# Tuning a nanobody against the copper chaperone PCu(A)C

Target, PCu(A)C from *Thiothrix lacustris*: MGNVNADETKPASTAADSITIETPEVRSTPPGQMVSGAFMTLKNTSATDIELIAAQSDIAKVTEIHESGMKDGMMFMNKVEKISVPANSATELKPGSFHIMLIDLKNPLTSGEKASITLTFADNSQKTVEAAVVDVSK

Starting nanobody, numbered sequentially along the chain: QVQLQESGGGLVQAGGSLRLSCAASGSSFRIIARGWYRQAPGKEREFVAAIFFDGNIMYADSVKGRFTISRDNAKNTVYLQMNSLKPEDTAVYYCAVIVYRRRIYLYWGQGTQVTVSS

Folding the sequences together gives this model.
Amino acid sequence: MGNVNADETKPASTAADSITIETPEVRSTPPGQMVSGAFMTLKNTSATDIELIAAQSDIAKVTEIHESGMKDGMMFMNKVEKISVPANSATELKPGSFHIMLIDLKNPLTSGEKASITLTFADNSQKTVEAAVVDVSK
Amino acid sequence: QVQLQESGGGLVQAGGSLRLSCAASGSSFRIIARGWYRQAPGKEREFVAAIFFDGNIMYADSVKGRFTISRDNAKNTVYLQMNSLKPEDTAVYYCAVIVYRRRIYLYWGQGTQVTVSS
């Protein structure tokens, strides 16, 4: 490649390149609580299904991807291995559904702070976003 | 490790109200959900309401609009406000908490009787 047109034939996009992260938020913590959650919308602009397989953050000792809800009349919350974001679609990480769980927080989380969340996709590409810490309404 | 104590049950006429309280003692820093279940004689225990660490609230369909769950984190306490009570709400009401420590653990209180007379 030795010309201007070489830039128009760039390498295949990674999963991270195809994911737009919208409204990334982390919940503030009430007194004594050492867990919290990160929530966001993952928008996939590619023609290929994308899988989120991990998340990390320096504000917690352990970060996992979880699903919560109700099954057979019982509340549940389970670690999952992956969260799918279908081609040309979006997946919400929201309360009562898929979310990023922050476990053994290093410090209390106060509204107005920011937290860095790094997402890892199945092709091992990564994307880091800054999430706003927002209040829990109760 | 977590101990739960319910209070506020009793006998009430249909249409009346009761407020249940559940105080937790012991370590609460990994409680991810607090809730209420109930069990009527001869029936299986059923879900009533829950409030999660992030403020998300769930209700059983049979109690929506009549029951309200709330919490006071400073007192480590969850409440259930029960309005417009019906005889079919008669049950032992159990406080429950979910604790996450590498996996979930569910802890139960001893229960408090609610009796709704017609």
């Amino acid at each position: 490649m030795g010309n201007v047109n070489a830039d128009e034939t760039k390498p295949a996009s990674t999963a991270a390149d195809s994911i737009t992260i919208e409204t990334p938020e982390v919940r503030s913590t009430p007194p004594g609580q050492m867990v919290s959650g990160a929530f966001m919308t993952l928008k996939n602009t590619s023609a290929t299904d994308i899988e989120l397989i991990a998340a990390q953050s320096d504000i917690a000792k352990v970060t996992e991807i979880h699903e919560s809800g109700m099954k057979d009349g019982m509340m549940f919350m389970n670690k999952v291995e992956k969260i799918s974001v279908p081609a040309n679609s979006a997946t919400e990480l929201k309360p009562g559904s898929f979310h990023i769980m922050l476990i053994d927080l290093k410090n209390p989380l106060t509204s107005g702070e920011k937290a860095s969340i790094t997402l890892t996709f199945a092709d091992n590409s990564q994307k880091t976003v800054e999430a706003a810490v927002v209040d829990v309404s109760k | 490790q977590v101990q739960l104590q319910e209070s506020g049950g009793g006998l009430v006429q249909a249409g009346g109200s009761l407020r249940l309280s559940c105080a937790a003692s012991g370590s609460s820093f990994r409680i991810i959900a607090r809730g209420w279940y109930r069990q009527a004689p001869g029936k299986e225990r059923e879900f009533v309401a829950a409030i999660f660490f992030d403020g998300n609230i769930m209700y059983a369909d049979s109690v929506k609009g009549r029951f309200t769950i709330s919490r006071d984190n400073a007192k480590n306490t969850v409440y259930l406000q029960m309005n417009s009570l019906k005889p079919e709400d008669t049950a032992v009401y159990y406080c429950a908490v979910i604790v996450y420590r590498r996996r979930i653990y569910l802890y139960w209180g001893q229960g408090t009787q609610v009796t709704v007379s017609s």

All structures and binding outcomes here were computed, not measured.

## Candidate 1: Phe52Leu + Phe53Trp

In the binder's CDR2, Phe52 rested against target Met75, while Phe53 lay among target Val35, Ser36, Gly37, Met77 and Met101. The candidate underperformed the starting design in silico and was discarded. Trp53 reached target Phe39 and His99, but Leu52 only grazed Met75, and binder Asp54 lost its contacts with Phe39 and Pro95. The loop may have fitted less well overall.

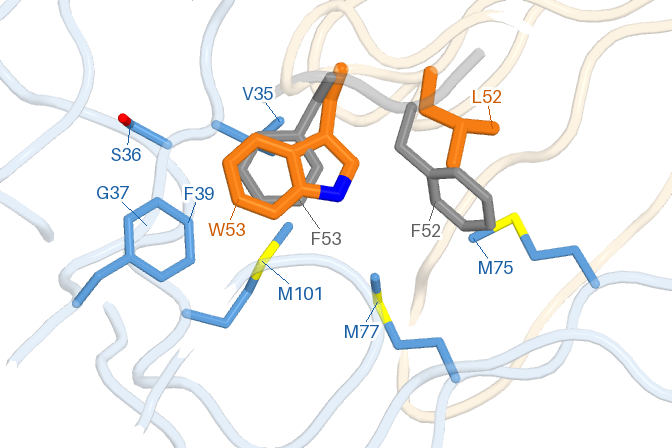
Phe52Leu + Phe53Trp, with old side chains gray, new ones orange, and target residues including Phe39, Met75 and Met101 blue. Only one of the repeated predictions is pictured each time, with dashes for its possible hydrogen bonds; the text counts only contacts that most of the models share.

## Candidate 2: Phe29Arg + Phe53Trp

Phe29 in CDR1 leaned on target Met34 and shared a backbone hydrogen bond with it; Phe53 covered the target strand around Gly37. Predicted binding was weaker, so the starting design stayed. Arg29 preserved both Met34 interactions, whereas Trp53 gained target Phe39 but lost Val35 and Met77. The larger ring may have suited this site less well.

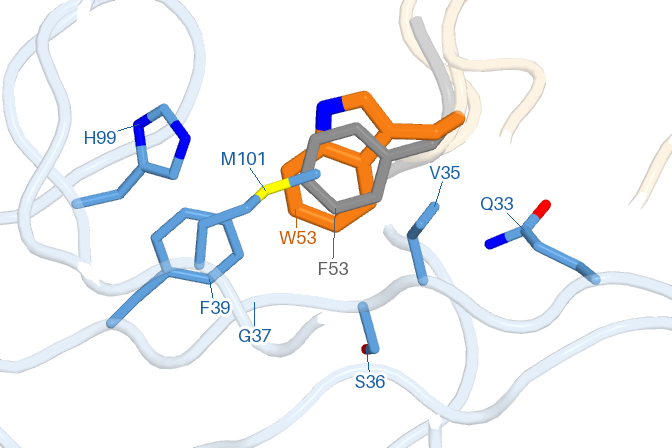
Phe53Trp beside target Val35, Gly37, Phe39 and Met101.

## Candidate 3: Phe53Leu + Leu106Ile

Phe53 spanned the surface from target Val35 to Met101, while Leu106 in CDR3 merely brushed target Met74. The modelled interface deteriorated sharply, and neither change was kept. The binder could not be placed reliably, leaving no new contacts to interpret. Losing the extensively engaged ring seemed the likelier cause.

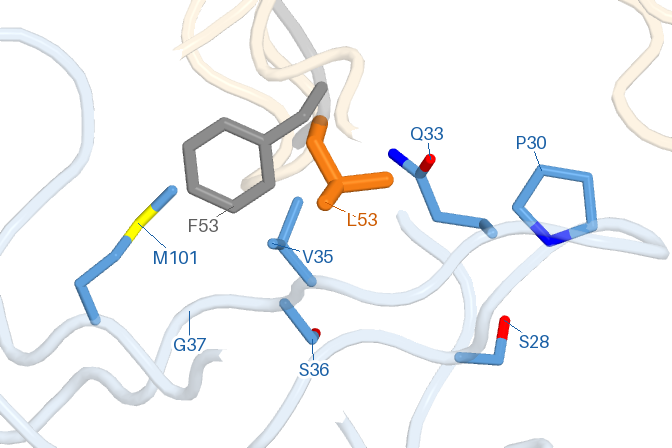
Phe53Leu with target Val35, Ser36, Gly37 and Met101.

## Candidate 4: Tyr100Gly + Leu106Val

Tyr100 in CDR3 hydrogen-bonded to target Glu64 and lay against His66 and Ile103; Leu106 sat at the fringe of target Met74. This pair underperformed badly in silico and was dropped. Neither replacement held a consistent target contact. Glycine removes the side chain and frees the backbone, so both lost packing and a looser loop may have contributed.

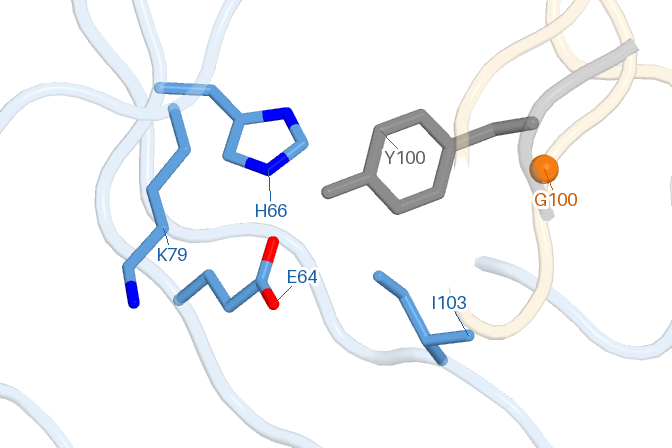
Tyr100Gly near target Glu64, His66 and Ile103.

## Candidate 5: Phe29Ile + Phe53Arg

Phe29 touched target Met34, and Phe53 met a largely nonpolar patch including target Met77 and Met101. Predicted binding was far weaker, leaving the starting design as the running best. No dependable bound arrangement emerged. One plausible explanation was the cost of burying charged arginine among methionines.

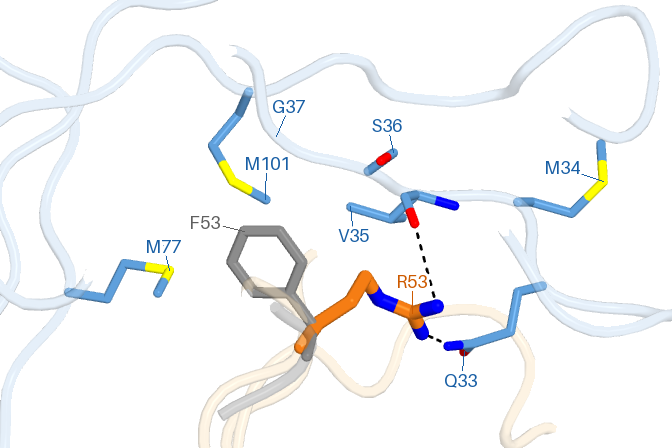
Phe53Arg with target Val35, Gly37, Met77 and Met101.

## Candidate 6: Phe29Gly + Asn56Glu

Phe29 engaged target Met34 through packing and a backbone hydrogen bond, while Asn56 in CDR2 touched target Pro95. The modelled interface improved, making this the running best. Gly29 kept the backbone bond, suggesting that the ring was dispensable. Glu56 stayed against Pro95 and formed a salt bridge with target Arg27, and binder Tyr100 gained a hydrogen bond to target His66. Either change could have supplied the benefit.

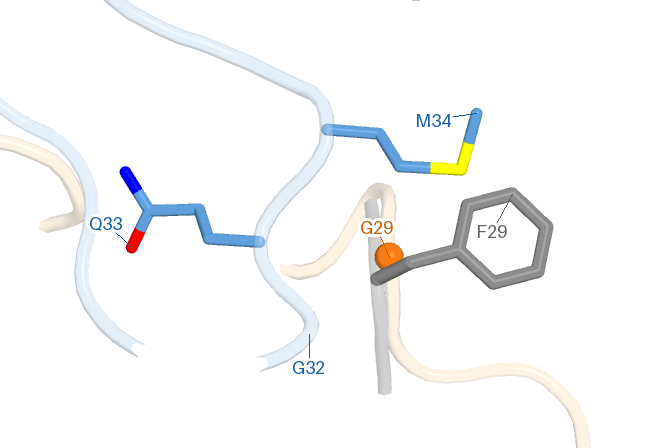
Phe29Gly beside target Gly32, Gln33 and Met34.

## Candidate 7: Arg30Ser + Ile104Leu

Arg30 in CDR1 formed a salt bridge with target Asp104 and touched Ile103; the binder's own Ile104, in CDR3, met target Met77. The modelled interaction got weaker, and the pair was rejected. Leu104 retained Met77, but Ser30 reached only target Val35, and the backbone bond from binder Gly29 to Met34 disappeared. Losing the charge pair probably loosened this part of CDR1.

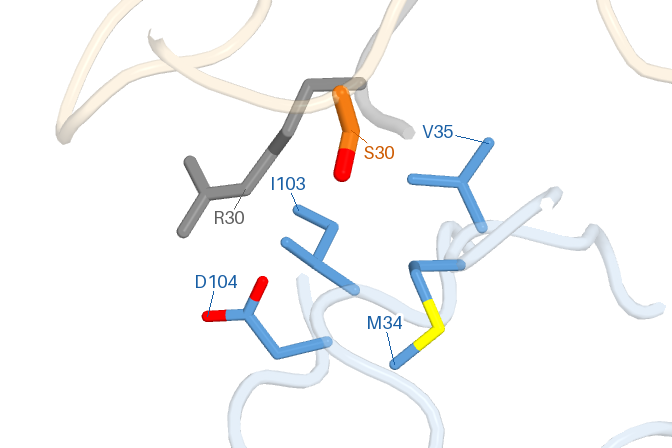
Arg30Ser near target Val35, Ile103 and Asp104.

## Candidate 8: Phe52Tyr + Ile104Val

Binder Phe52 and Ile104 rested on target Met75 and Met77, respectively. Predicted binding was essentially unchanged, and the running best stood. Tyr52 and Val104 kept the same partners, suggesting that these methionines tolerated small variations in an aromatic or aliphatic neighbor.

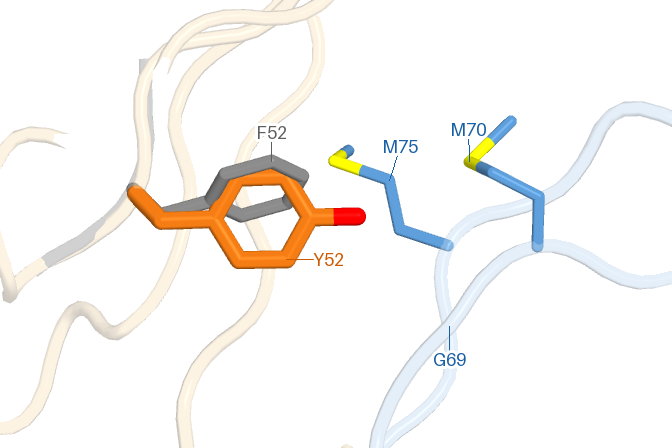
Phe52Tyr beside target Gly69, Met70 and Met75.

## Candidate 9: Met58Tyr + Tyr100Val

Met58 in CDR2 touched target Met70. Tyr100 hydrogen-bonded to target Glu64 and His66 and lay against Ile103. The candidate outperformed the running best in silico and replaced it.

Tyr58 kept Met70, and Val100 kept Ile103 while giving up the hydrogen bonds. In the binder framework, Tyr37 regained a hydrogen bond to the backbone of target Met75. Compared with the earlier glycine, valine suggested that position 100 needed some nonpolar bulk more than polar bonds, although Tyr58 may have driven the gain.

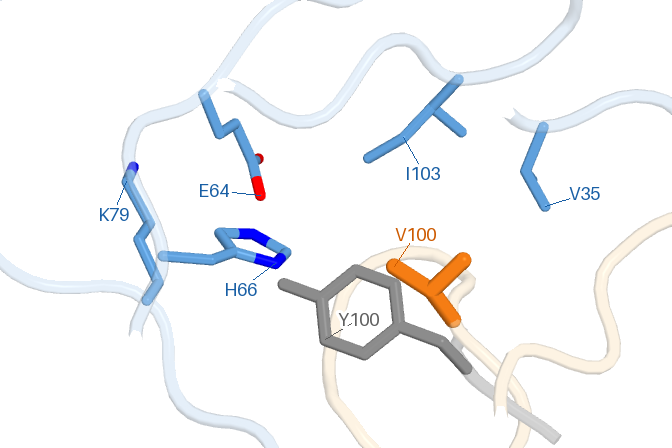
Tyr100Val near target Glu64, His66 and Ile103.

## Candidate 10: Ile32Val + Arg34Ser

In CDR1, Ile32 nestled among target Val35, Met77 and Met101, while Arg34 hardly reached target Met75. Predicted binding was stronger, and both changes were carried forward. The replacements had the same partners, but elsewhere binder Phe53 gained target Phe39, Val100 gained His66, and Ile104 gained Asn78. Smaller side chains may have let the neighboring loops settle closer.

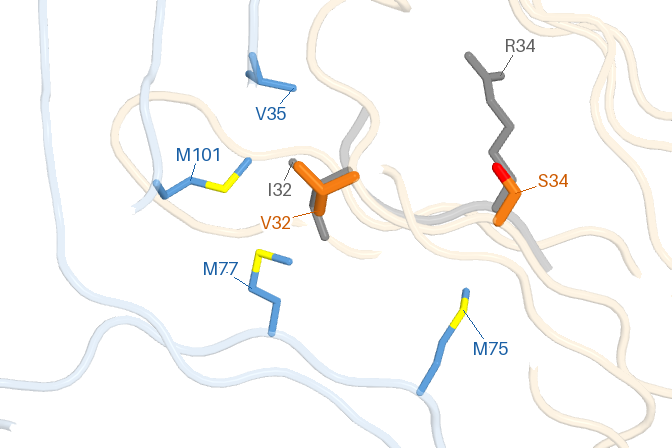
Ile32Val + Arg34Ser with target Val35, Met75, Met77 and Met101.

## Candidate 11: Ala33Glu + Phe53Leu

Ala33 in CDR1 skimmed target Met75, and Phe53 now contacted target Ser36, Gly37, Phe39, Met77, His99 and Met101. The modelled interaction got much weaker, so the pair was discarded. Glu33 hydrogen-bonded to target Ser68 and touched Met77, but Leu53 made only glancing contacts. Leucine probably could not replace the broad ring, and a charge beside the methionines may have added a penalty.

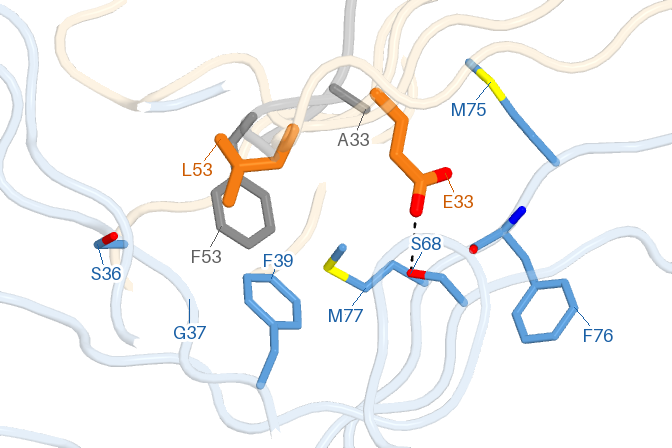
Ala33Glu + Phe53Leu among target Gly37, Phe39, Ser68 and Met77.

## Candidate 12: Val32Met + Glu56Lys

Val32 sat against target Val35, Met77 and Met101. Glu56 touched target Pro95, its salt bridge to Arg27 no longer evident. In silico the candidate was level with the running best, which was retained. Met32 additionally reached target Gln33, and Lys56 stayed on Pro95. Unless the changes offset each other, a negative charge at position 56 was not essential.

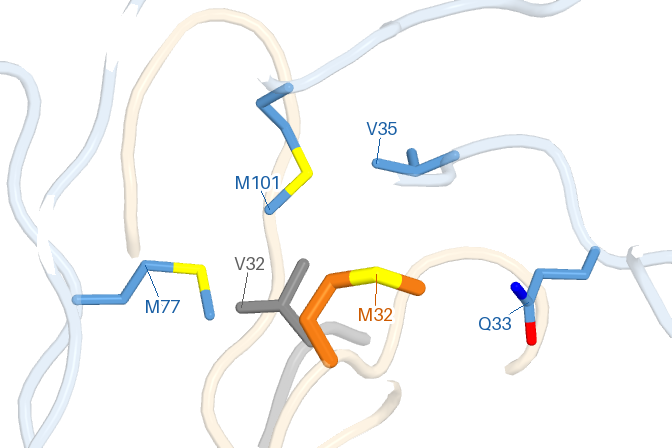
Val32Met beside target Gln33, Val35, Met77 and Met101.

## Candidate 13: Phe52Leu + Asp54Glu

Within CDR2, Phe52 covered target Ser68, Gly69 and Met75, and Asp54 met target Phe39 and Pro95. The modelled interface deteriorated greatly, and neither change survived. Glu54 kept its partners and added a hydrogen bond to the backbone of target Gly96. However, Leu52 nearly disengaged, and binder Phe53 lost Phe39 and His99. As in the first candidate, removing the ring at position 52 may have unsettled the loop.

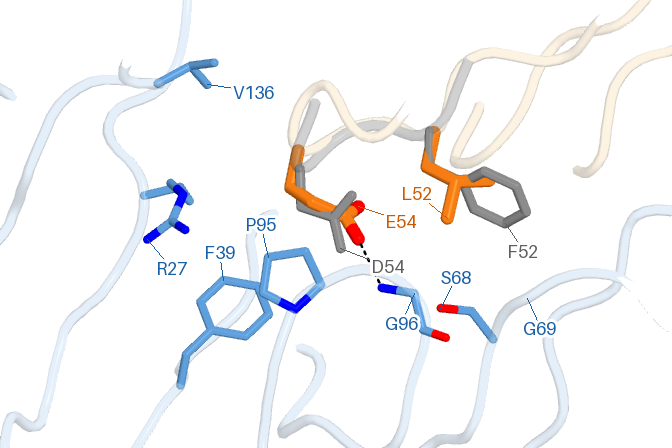
Phe52Leu + Asp54Glu near target Phe39, Ser68, Pro95 and Gly96.

## Candidate 14: Phe53Tyr + Ile104Leu

Phe53 occupied its site over target Gly37, while Ile104 touched target Met77 and Asn78. The modelled interaction held about steady, and the running best remained. Tyr53 kept target Ser36, Gly37, Met77 and Met101 but lost Phe39 and His99; Leu104 kept its partners. A ring of similar size apparently preserved the essential fit.

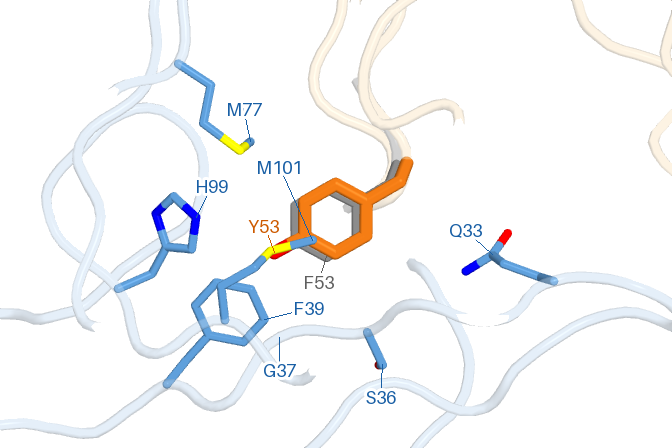
Phe53Tyr with target Gly37, Phe39, His99 and Met101.

## Candidate 15: Phe53Ile + Tyr58Pro

Phe53 bridged target Gly37, Met77 and Met101, and Tyr58 leaned on target Met70. Predicted binding was weaker, so these changes were set aside. Ile53 contacted only target Gln33 and Val35, while Pro58 still touched Met70. Vacating the aromatic site was a likely cost, though proline may also have strained the binder backbone.

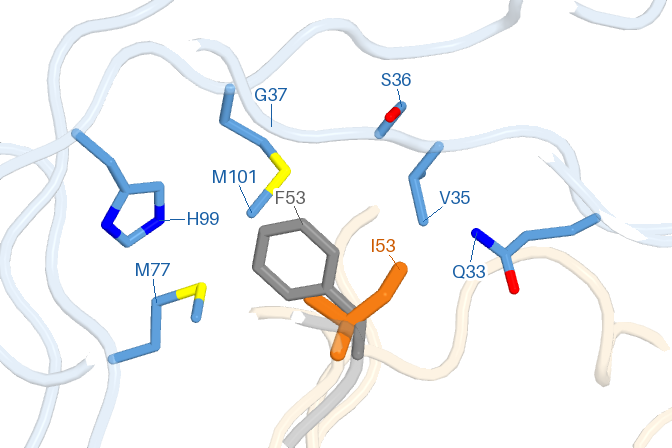
Phe53Ile beside target Gln33, Val35, Gly37 and Met101.

## Candidate 16: Ile31Phe + Gly35Asp

Binder Ile31 and Gly35 had only marginal contact with target Val35 and Met75, respectively. The candidate underperformed by a wide margin in silico and was dropped. Both replacements remained marginal, and contacts elsewhere showed mixed gains and losses that did not explain the result. An aspartate confined near nonpolar Met75 was one possible liability.

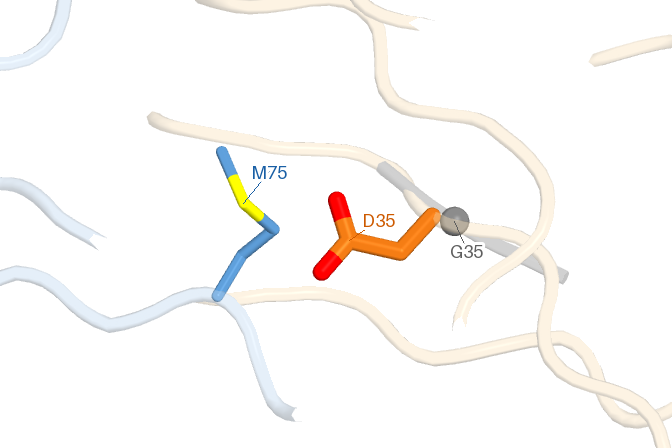
Gly35Asp next to target Met75.

## Candidate 17: Ile57Val + Tyr58Gly

Ile57 in CDR2 had no lasting contact with the target, whereas Tyr58 lay against target Met70. The modelled interface deteriorated, and the running best was kept. Neither new residue engaged the target consistently, and binder Phe52 lost Met75. A side chain at position 58 probably helped to cover Met70 and support nearby packing.

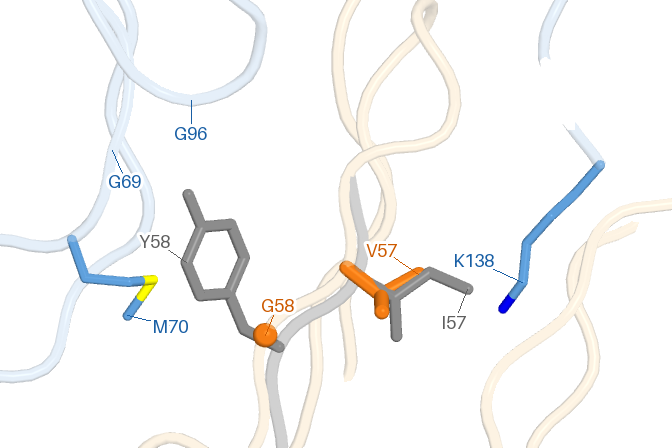
Ile57Val + Tyr58Gly near target Gly69, Met70 and Gly96.

## The final design

Candidate 10 was the overall best, carrying Phe29Gly + Ile32Val + Arg34Ser + Asn56Glu + Met58Tyr + Tyr100Val. Its predicted binding was far stronger than that of the starting design, and its interface was modelled with confidence.

Final sequence: QVQLQESGGGLVQAGGSLRLSCAASGSSGRIVASGWYRQAPGKEREFVAAIFFDGEIYYADSVKGRFTISRDNAKNTVYLQMNSLKPEDTAVYYCAVIVVRRRIYLYWGQGTQVTVSS

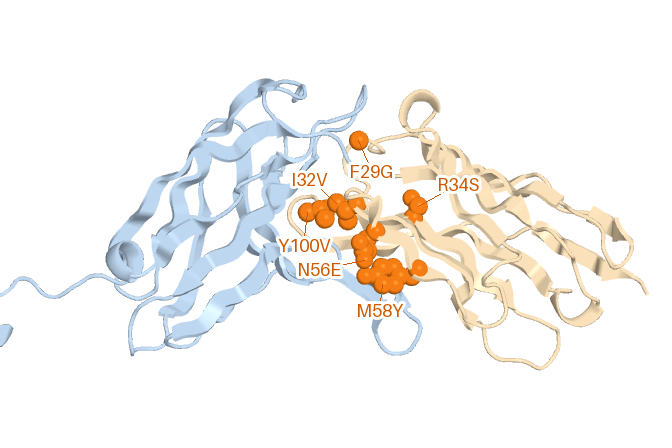
The final complex, with the target pale blue, the binder pale orange, and side chains that differ from the start as orange spheres.

## What this target wants from a binder

The predictions favored nonpolar coverage of target Met70, Met74, Met75, Met77 and Met101. Because changes came in pairs, the preferences at single positions remained inferences.

The clearest preference was for aromatic rings at binder positions 52 and 53: phenylalanine, with tyrosine tolerated. Around them, the favored design had compact hydrophobic residues at 32 and 100, an aliphatic residue at 104, tyrosine at 58 and small residues at 33 to 35. Framework Tyr37, Phe47 and Trp108 also covered the methionines, though they were never varied. At the rim, binder Arg30 paired with target Asp104, position 29 appeared to need only its backbone, and position 56 accepted either charge.

The predictions disfavored candidates with leucine at binder position 52; leucine, isoleucine, arginine or tryptophan at 53; glycine at 58 or 100; proline at 58; serine at 30; or acidic residues at 33 or 35. An added hydrogen bond did not rescue predicted binding when the central aromatic packing was lost.